# Minibinder design against a nucleoside 2-deoxyribosyltransferase

A phenylalanine on a strand was the only aromatic residue at the site, a largely nonpolar surface edged by an acidic helix. The target was a nucleoside 2-deoxyribosyltransferase from Pseudomonadota.

Target sequence: MFEIVEAGKGFYLASRASIPERSAQWRHLRDEKGWNIISTWIDEAGAGETACFGELWSRIKGEISGASCLLLYVEPDDFPLKGALVEVGLAMGEGIPIYVAAPGITLEGLTMRPLGSWVIHPTVTVFQSLDDALEAAAKHPGVRKVI

The starting design was a 75-residue minibinder with two helices: HSSALERALEYSLAQFQRMLRETEEAMAEVEEEEEEEEEGEEEGEEAEERRRQLAALRPQLLMAIANIEEKLAAQ

Modelled complex:
């Protein structure tokens, strides 16, 4: 068994923070299924509020800078995206892969609605399911914890 | 067997190819309307703006398709 637990980077997971079931799902993947999700917002989600949003966004910036890739999970009812687009922009600025898990979403029109024209960027790949996006992320070192 | 990345790229390719086909069909319709205007007069403004929008979209779709095809070839 390869024992370099700290050698690779984890991945940043972005999704709609206001849905407690989703943050719980992400914590489950991190805590029980060996996915190295480095997003700390998933421990704070469900309340919807932080005492210091400036510290939150500085922490998010640092986490994305330390990630192997960003995985954005969206469903049709999550639009319009707000904070998640800022996170995508940070990942794009870092030049890391962006994997968009977008079940049930079809791109339309001049601006690739509802996601946006940013999906044409070379670092972005759109998947039809979470499992497929996770499989792609798993190719990066450190995305799976070695147990 | 195709990987999750290959499947995603093939899906996106199909989406952009569909959008390109729809764009080209819409451009052909605008051309037909322009020919009718030569005979009927008076309706160039809306068709011209739509033509401009379609002309702007098409090269972006071609670039997206080319990028995806390059990634697929590298698989």
């Amino acid at each position: 068994m390869f024992e370099i637990v700290e050698a690779g980077k984890g991945f940043y997971l972005a999704s709609r923070a206001s849905i407690p079931e989703r943050s719980a799902q992400w914590r489950h993947l991190r805590d029980e299924k060996g996915w190295n999700i480095i997003s700390t917002w998933i421990d704070e989600a469900g309340a919807g509020e932080t005492a210091c949003f400036g510290e939150l966004w500085s922490r998010i910036k640092g986490e994305i800078s330390g990630a192997s890739c960003l995985l954005l999970y969206v469903e049709p009812d999550d639009f319009p995206l707000k904070g998640a687009l800022v996170e995508v922009g940070l990942a794009m600025g870092e030049g890391i892969p962006i994997y968009v898990a977008a079940p049930g979403i079809t791109l339309e029109g001049l601006t690739m609605r509802p996601l946006g024209s940013w999906v044409i960027h070379p670092t972005v790949t759109v998947f039809q399911s979470l499992d497929d996006a996770l499989e792609a992320a798993a190719k990066h070192p450190g995305v799976r914890k070695v147990i | 067997h195709s990987s999750a990345l290959e499947r995603a790229l093939e899906y996106s390719l199909a989406q952009f190819q569909r959008m390109l086909r729809e764009t080209e069909e819409a451009m052909a319709e605008v051309e037909e309307e322009e020919e009718e205007e030569e005979e009927g007069e008076e309706e160039g403004e809306e068709a011209e703006e739509r033509r401009r929008q379609l002309a702007a979209l098409r090269p972006q779709l071609l670039m997206a398709i080319a990028n995806i095809e390059e990634k697929l070839a590298a698989q």

All structures and effects on binding were computed, not measured, and reflect how a structure prediction model judged the interface. Each round was compared with the parent sequence, the best design up to that point.

## The two binder helices

Round 1 made L57K and K71Q in helix 2. The starting design had no reliable placement on the target, so neither old residue had known contacts. By the model, the variant was less likely to bind. It too went unplaced, leaving no structural explanation.

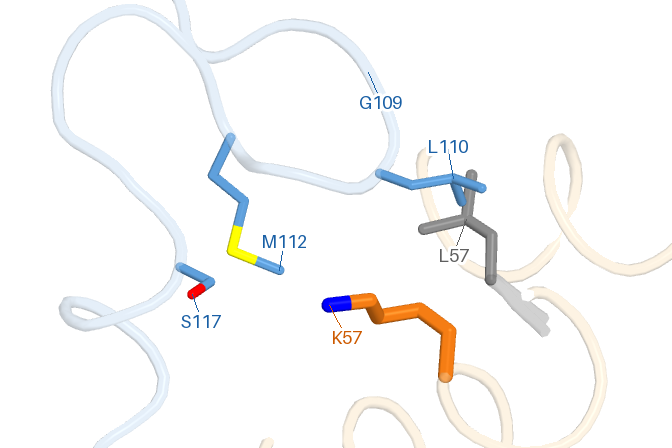
L57K near the target's Leu110 and Met112, with the old side chain gray, the new one orange and target residues blue. Here and below, any dashes link polar atoms that lie close in one sampled model; only those that persist from model to model count as bonds in the text.

Round 2 put R18M and M19Y into helix 1, where the old residues' partners were likewise unknown. Predicted binding became less likely, and no dependable complex emerged to show why.

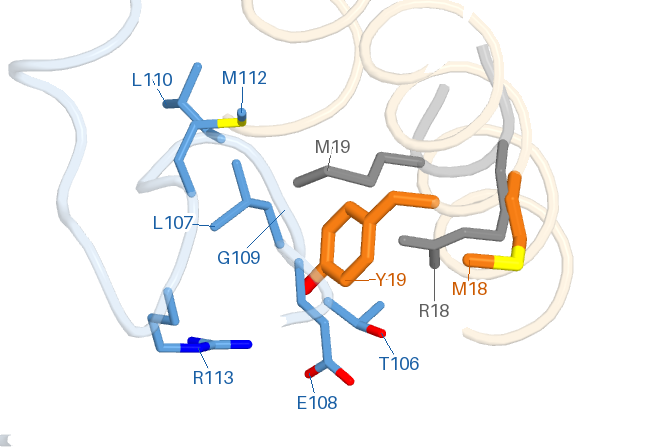
R18M and M19Y beside the target's Leu107, Gly109 and Met112.

Round 3 tried R7I at another helix 1 residue without assigned contacts. The model rated it less likely to bind. Placement stayed uncertain, although the single mutation suggested that arginine suited this position better than a branched hydrocarbon.

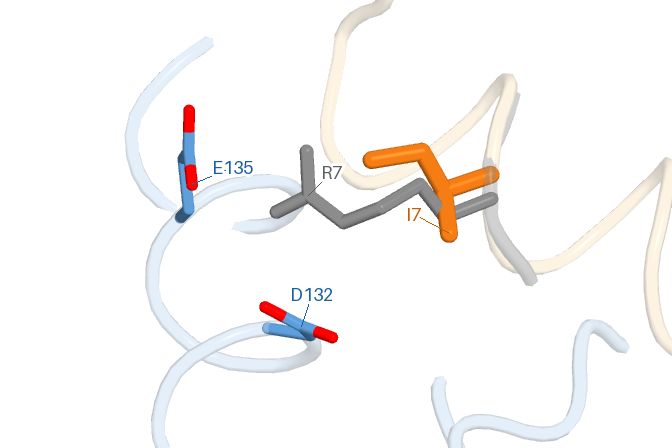
R7I with the target's Asp132 and Glu135.

Round 4 combined L5K and R18W, replacing two helix 1 residues whose partners were undefined. The modelled chance of binding fell, again without a usable structure to explain it.

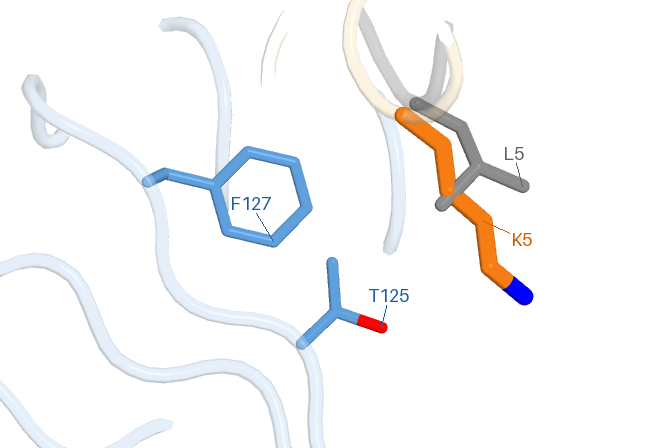
L5K near the target's Thr125 and Phe127.

Round 5 paired M19I in helix 1 with Q60M in helix 2, neither at a position with known contacts. This variant was more likely to bind, by the model, and became the parent sequence. It docked convincingly, with Ile19 grazing the target's Leu107, Gly109 and Met112, and Met60 resting against the target's Ile120. Both side chains plausibly suited that nonpolar surface, but their contributions could not be separated.

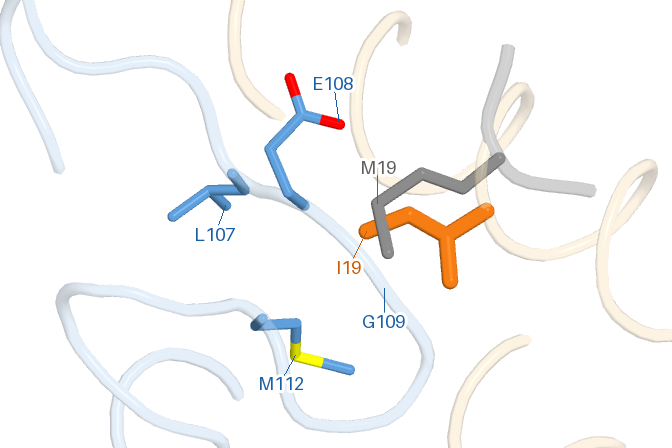
M19I among the target's Leu107, Gly109 and Met112.

## Along the target's strand and loops

Round 6 made A8Y and E22S in helix 1. Ala8 had sat against the target's Phe127, while Glu22 only brushed its Gly109. The model found binding far less likely, and the docking became unreliable. Tyrosine may have been too large for the space against the phenylalanine ring.

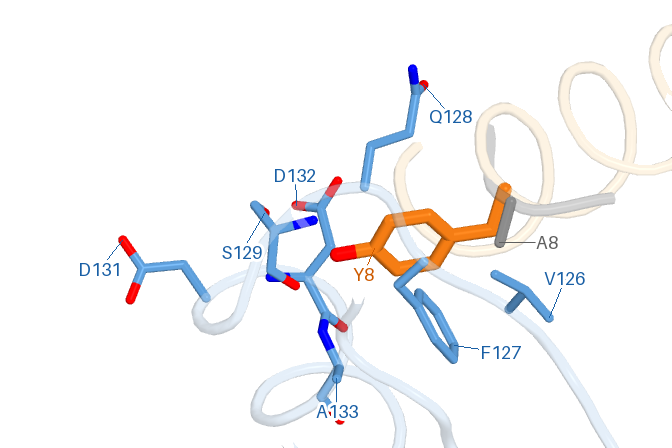
A8Y, overlaid on the parent's pose, near the target's Phe127 and Asp132.

Round 7 combined A8Y with Y11M. Alongside the Ala8 contact with Phe127, the binder's Tyr11 had hydrogen-bonded to the target's Ile105 backbone and leaned on its Gln128. Binding was again predicted to be much less likely, with no trustworthy complex. The shared A8Y strengthened the suspicion of crowding, though it was never tested alone.

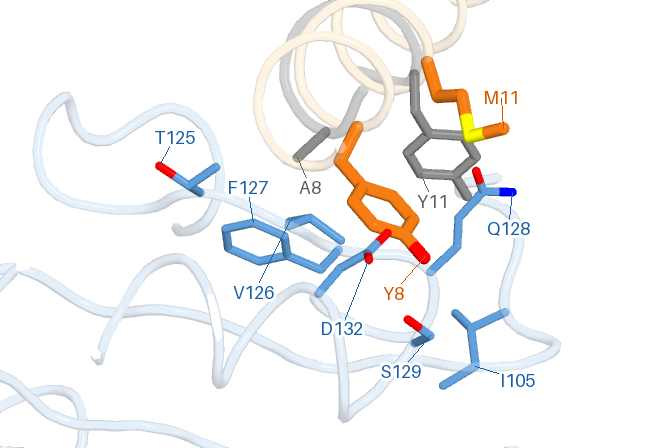
Y11M and A8Y, overlaid on the parent's pose, with the target's Ile105, Phe127 and Gln128.

Round 8 introduced I19A and K71V. Ile19 had lightly touched the target's Leu107, Gly109 and Met112, and Lys71 had donated a hydrogen bond to its Pro122 backbone. The modelled likelihood of binding dropped sharply, and the placement dissolved. Alanine offered less nonpolar surface and valine had no side-chain donor, so either could have been responsible.

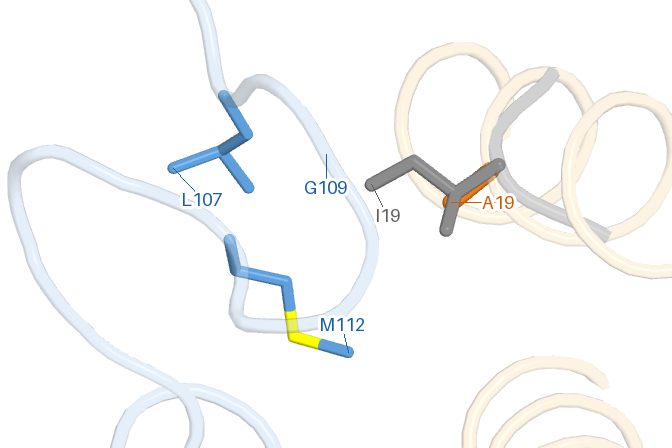
I19A, overlaid on the parent's pose, by the target's Leu107, Gly109 and Met112.

Round 9 tested R18K and L61V. Arg18 had hydrogen-bonded to the target's Leu107 backbone, and Leu61 in helix 2 had rested on its Met112. By the model, the pair was less likely to bind, and no firm docking remained. Lysine kept the charge and valine the nonpolar character, but their shorter reach may have mattered.

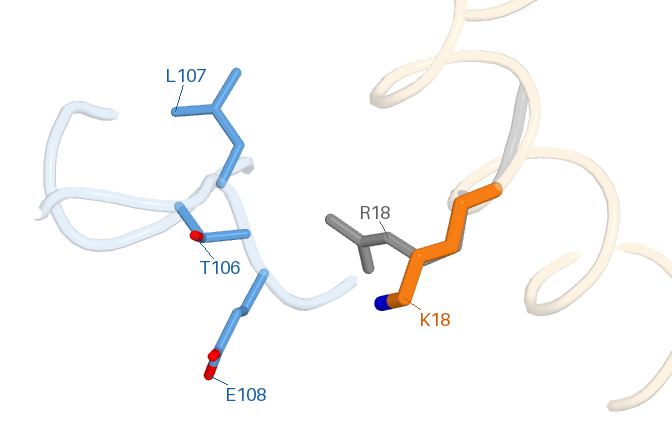
R18K next to the target's Thr106, Leu107 and Glu108.

Round 10 brought together Y11H and S12V in helix 1. Tyr11 had engaged the target's Ile105 and Gln128, while Ser12 just reached its Val126. A far lower chance of binding was predicted, with no settled position on the target. The smaller ring at 11 or the loss of a polar group at 12 could have accounted for it.

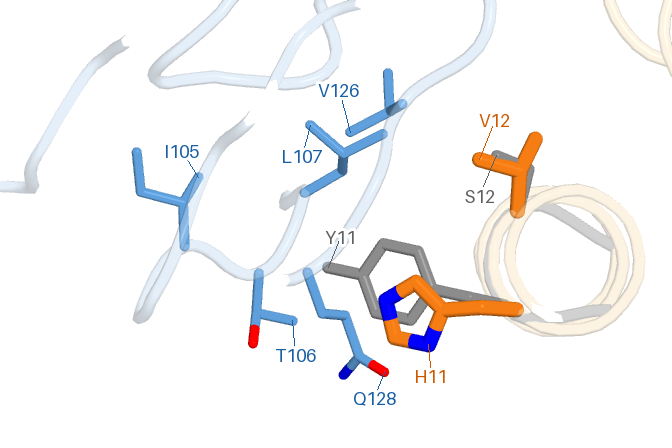
Y11H and S12V with the target's Ile105, Val126 and Gln128.

## Binder positions 12 and 19

Round 11 made S12L alone, replacing the serine that skimmed the target's Val126. The model judged it far less likely to bind and could not dock it with confidence. Together with the valine variant, this suggested that a purely nonpolar side chain fitted poorly beside the strand's backbone.

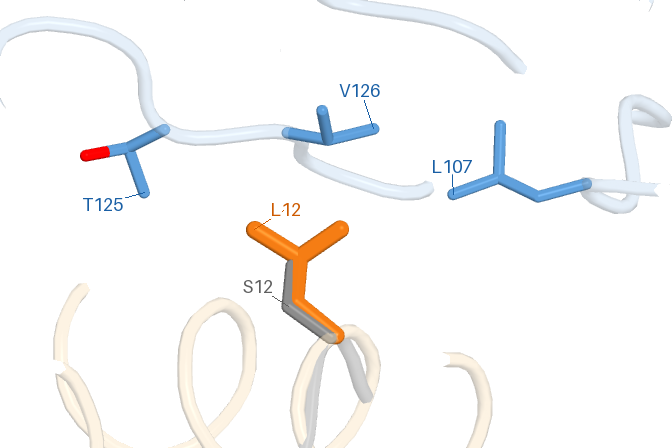
S12L, overlaid on the parent's pose, near the target's Thr125 and Val126.

Round 12 tried I19F, where isoleucine had made glancing contact with the target's Leu107, Gly109 and Met112. Binding was less likely, according to the model. Phe19 did press against Leu107 and Met112, but the binder's Tyr11 lost its hydrogen bond to the target's Ile105, and Leu61 came off Met112. The ring apparently gained local contact by shifting the rest of the interface.

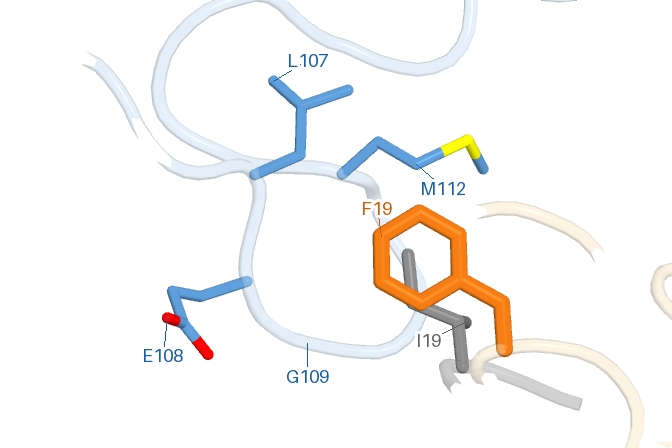
I19F against the target's Leu107 and Met112.

Round 13 paired I19Y with A64K. Ile19 had bordered the same target loop, and Ala64 in helix 2 had lain against the target's Ile120. The prediction made this variant much less likely to bind and left it unplaced. A ring at 19 may again have been too bulky, or a long, charged lysine may have fitted badly against Ile120.

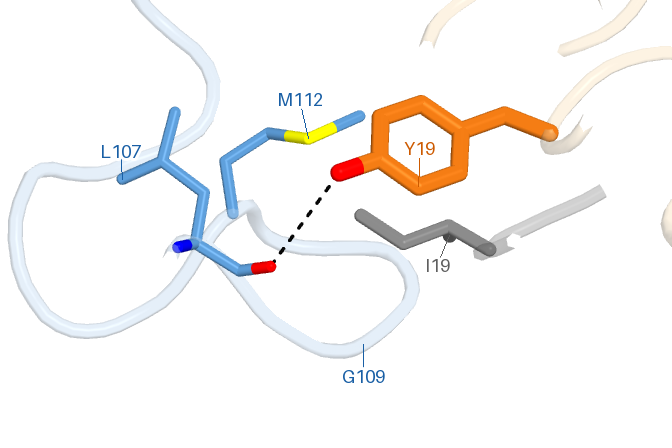
I19Y with the target's Leu107, Gly109 and Met112.

Round 14 made S12N at the serine in slight contact with the target's Val126. By the model, it was far more likely to bind, and it became the parent sequence. Asn12 both nestled against Val126 and hydrogen-bonded to its backbone. The amide probably had the reach that serine lacked and the polarity missing from valine and leucine. The gain came even though the binder's Tyr11 lost its hydrogen bond to the target's Ile105, so that bond appeared dispensable.

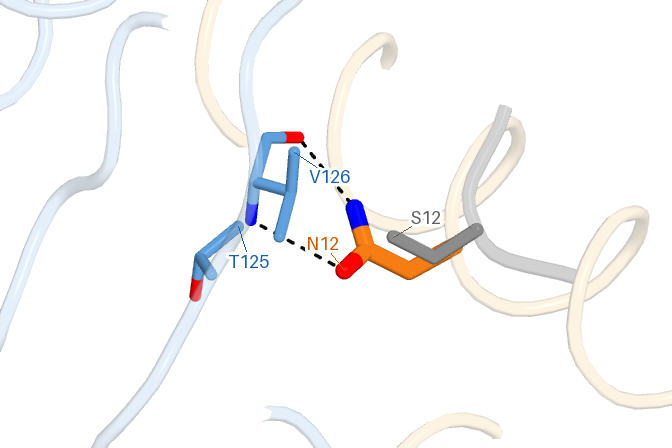
S12N beside the target's Thr125 and Val126.

## Helix 1 between the target's Asp132 and Leu110

Round 15 combined R7Q and Q15R. Arg7 had formed a salt bridge with the target's Asp132, and Gln15 had grazed its Thr106 and Leu107. Predicted binding became far less likely, and the complex was no longer credible. Losing the charge pair was a plausible cause, consistent with R7I, though arginine at 15 might also have crowded the loop.

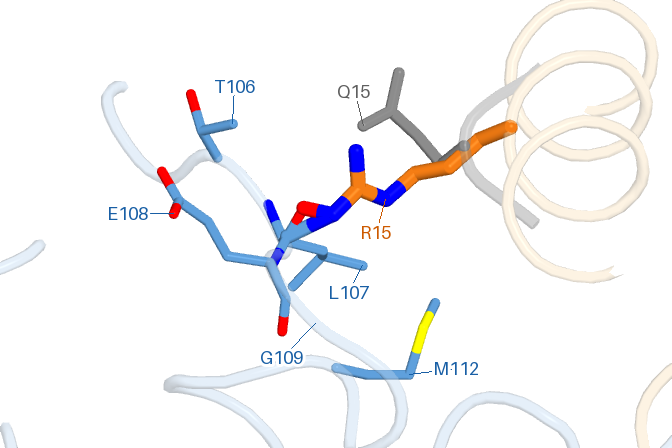
Q15R near the target's Thr106, Leu107 and Glu108.

Round 16 introduced Y11W and E22L. Tyr11 had rested on the target's Gln128, and Glu22 had just touched its Leu110. The model considered the variant more likely to bind, and both mutations were carried forward. Trp11 spread across the target's Thr106, Val126 and Gln128, whereas Leu22 still only brushed Leu110. The binder's Gln15 and Phe16 settled onto the target's Leu107, while its Leu54 left Leu110. The broader indole ring was the likelier contributor, but neither mutation was isolated.

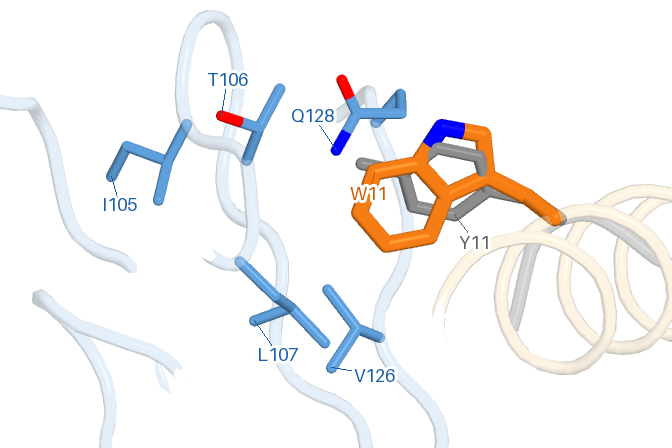
Y11W with the target's Thr106, Val126 and Gln128.

Round 17 tested A4W and N12D. Ala4 had sat against the target's Asp132 and Glu135, and Asn12 had held its Val126 through packing and a backbone hydrogen bond. The chance of binding fell steeply in the model, and no reliable docking survived. Tryptophan may have collided with the acidic helix, or aspartate, lacking asparagine's side-chain donor, may have broken the hydrogen bond.

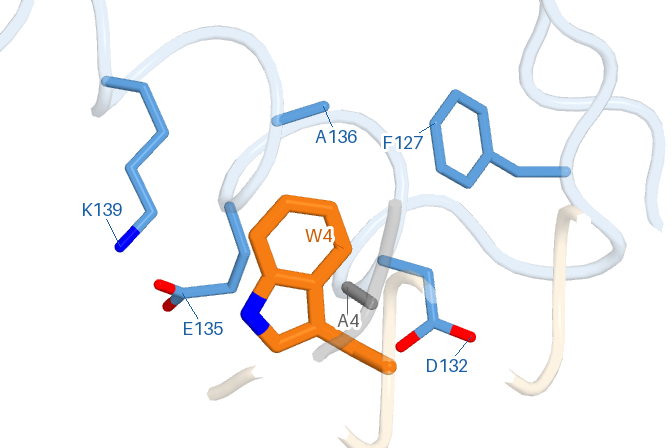
A4W by the target's Asp132, Glu135 and Ala136.

## The interface as a whole

The best design came from round 16 and carried Y11W, S12N, M19I, E22L and Q60M. It had a confident predicted interface and was far more likely to bind than the start, by the model.

Final sequence: HSSALERALEWNLAQFQRILRLTEEAMAEVEEEEEEEEEGEEEGEEAEERRRQLAALRPMLLMAIANIEEKLAAQ

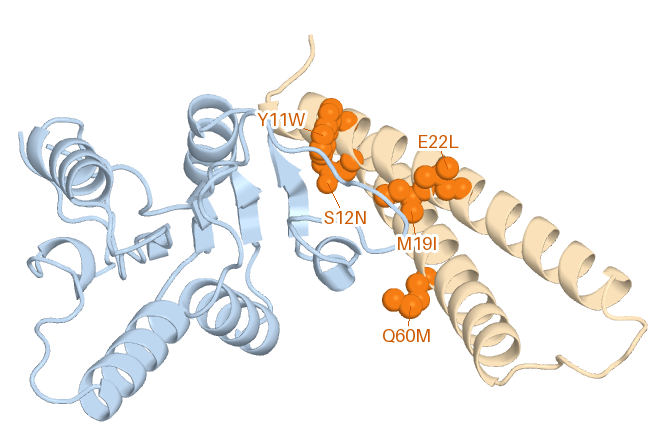
The final complex, with the target pale blue, the binder pale orange and side chains that differ from the start as orange spheres.

The predictions favored a neutral amide at binder position 12, hydrogen-bonded to the target's Val126 backbone, which was the clearest single-mutation gain. Nearby, they favored a broad aromatic at 11 and arginine at 7, paired with the target's Asp132. The binder's Arg18 and Lys71 added hydrogen bonds to the backbones of the target's Leu107 and Pro122.

The nonpolar patch took mostly hydrophobic partners. The binder's Ile19 covered the target's Leu107, Leu110 and Met112, and Phe16 met Leu107, Val119 and Ile120, with Gln15 also on Leu107. From helix 2, Leu57 lay on the target's Leu110, and Leu61 and Ala64 on its Ile120. Met60 and Leu22 made no substantial contact in the final model, so their value remained uncertain.

The predictions argued against leucine at binder position 12, phenylalanine at 19 and removal of Arg7. More tentatively, since the evidence came from paired mutations, they favored keeping alanine at 4, 8 and 64, where the binder's helices lay close against the target.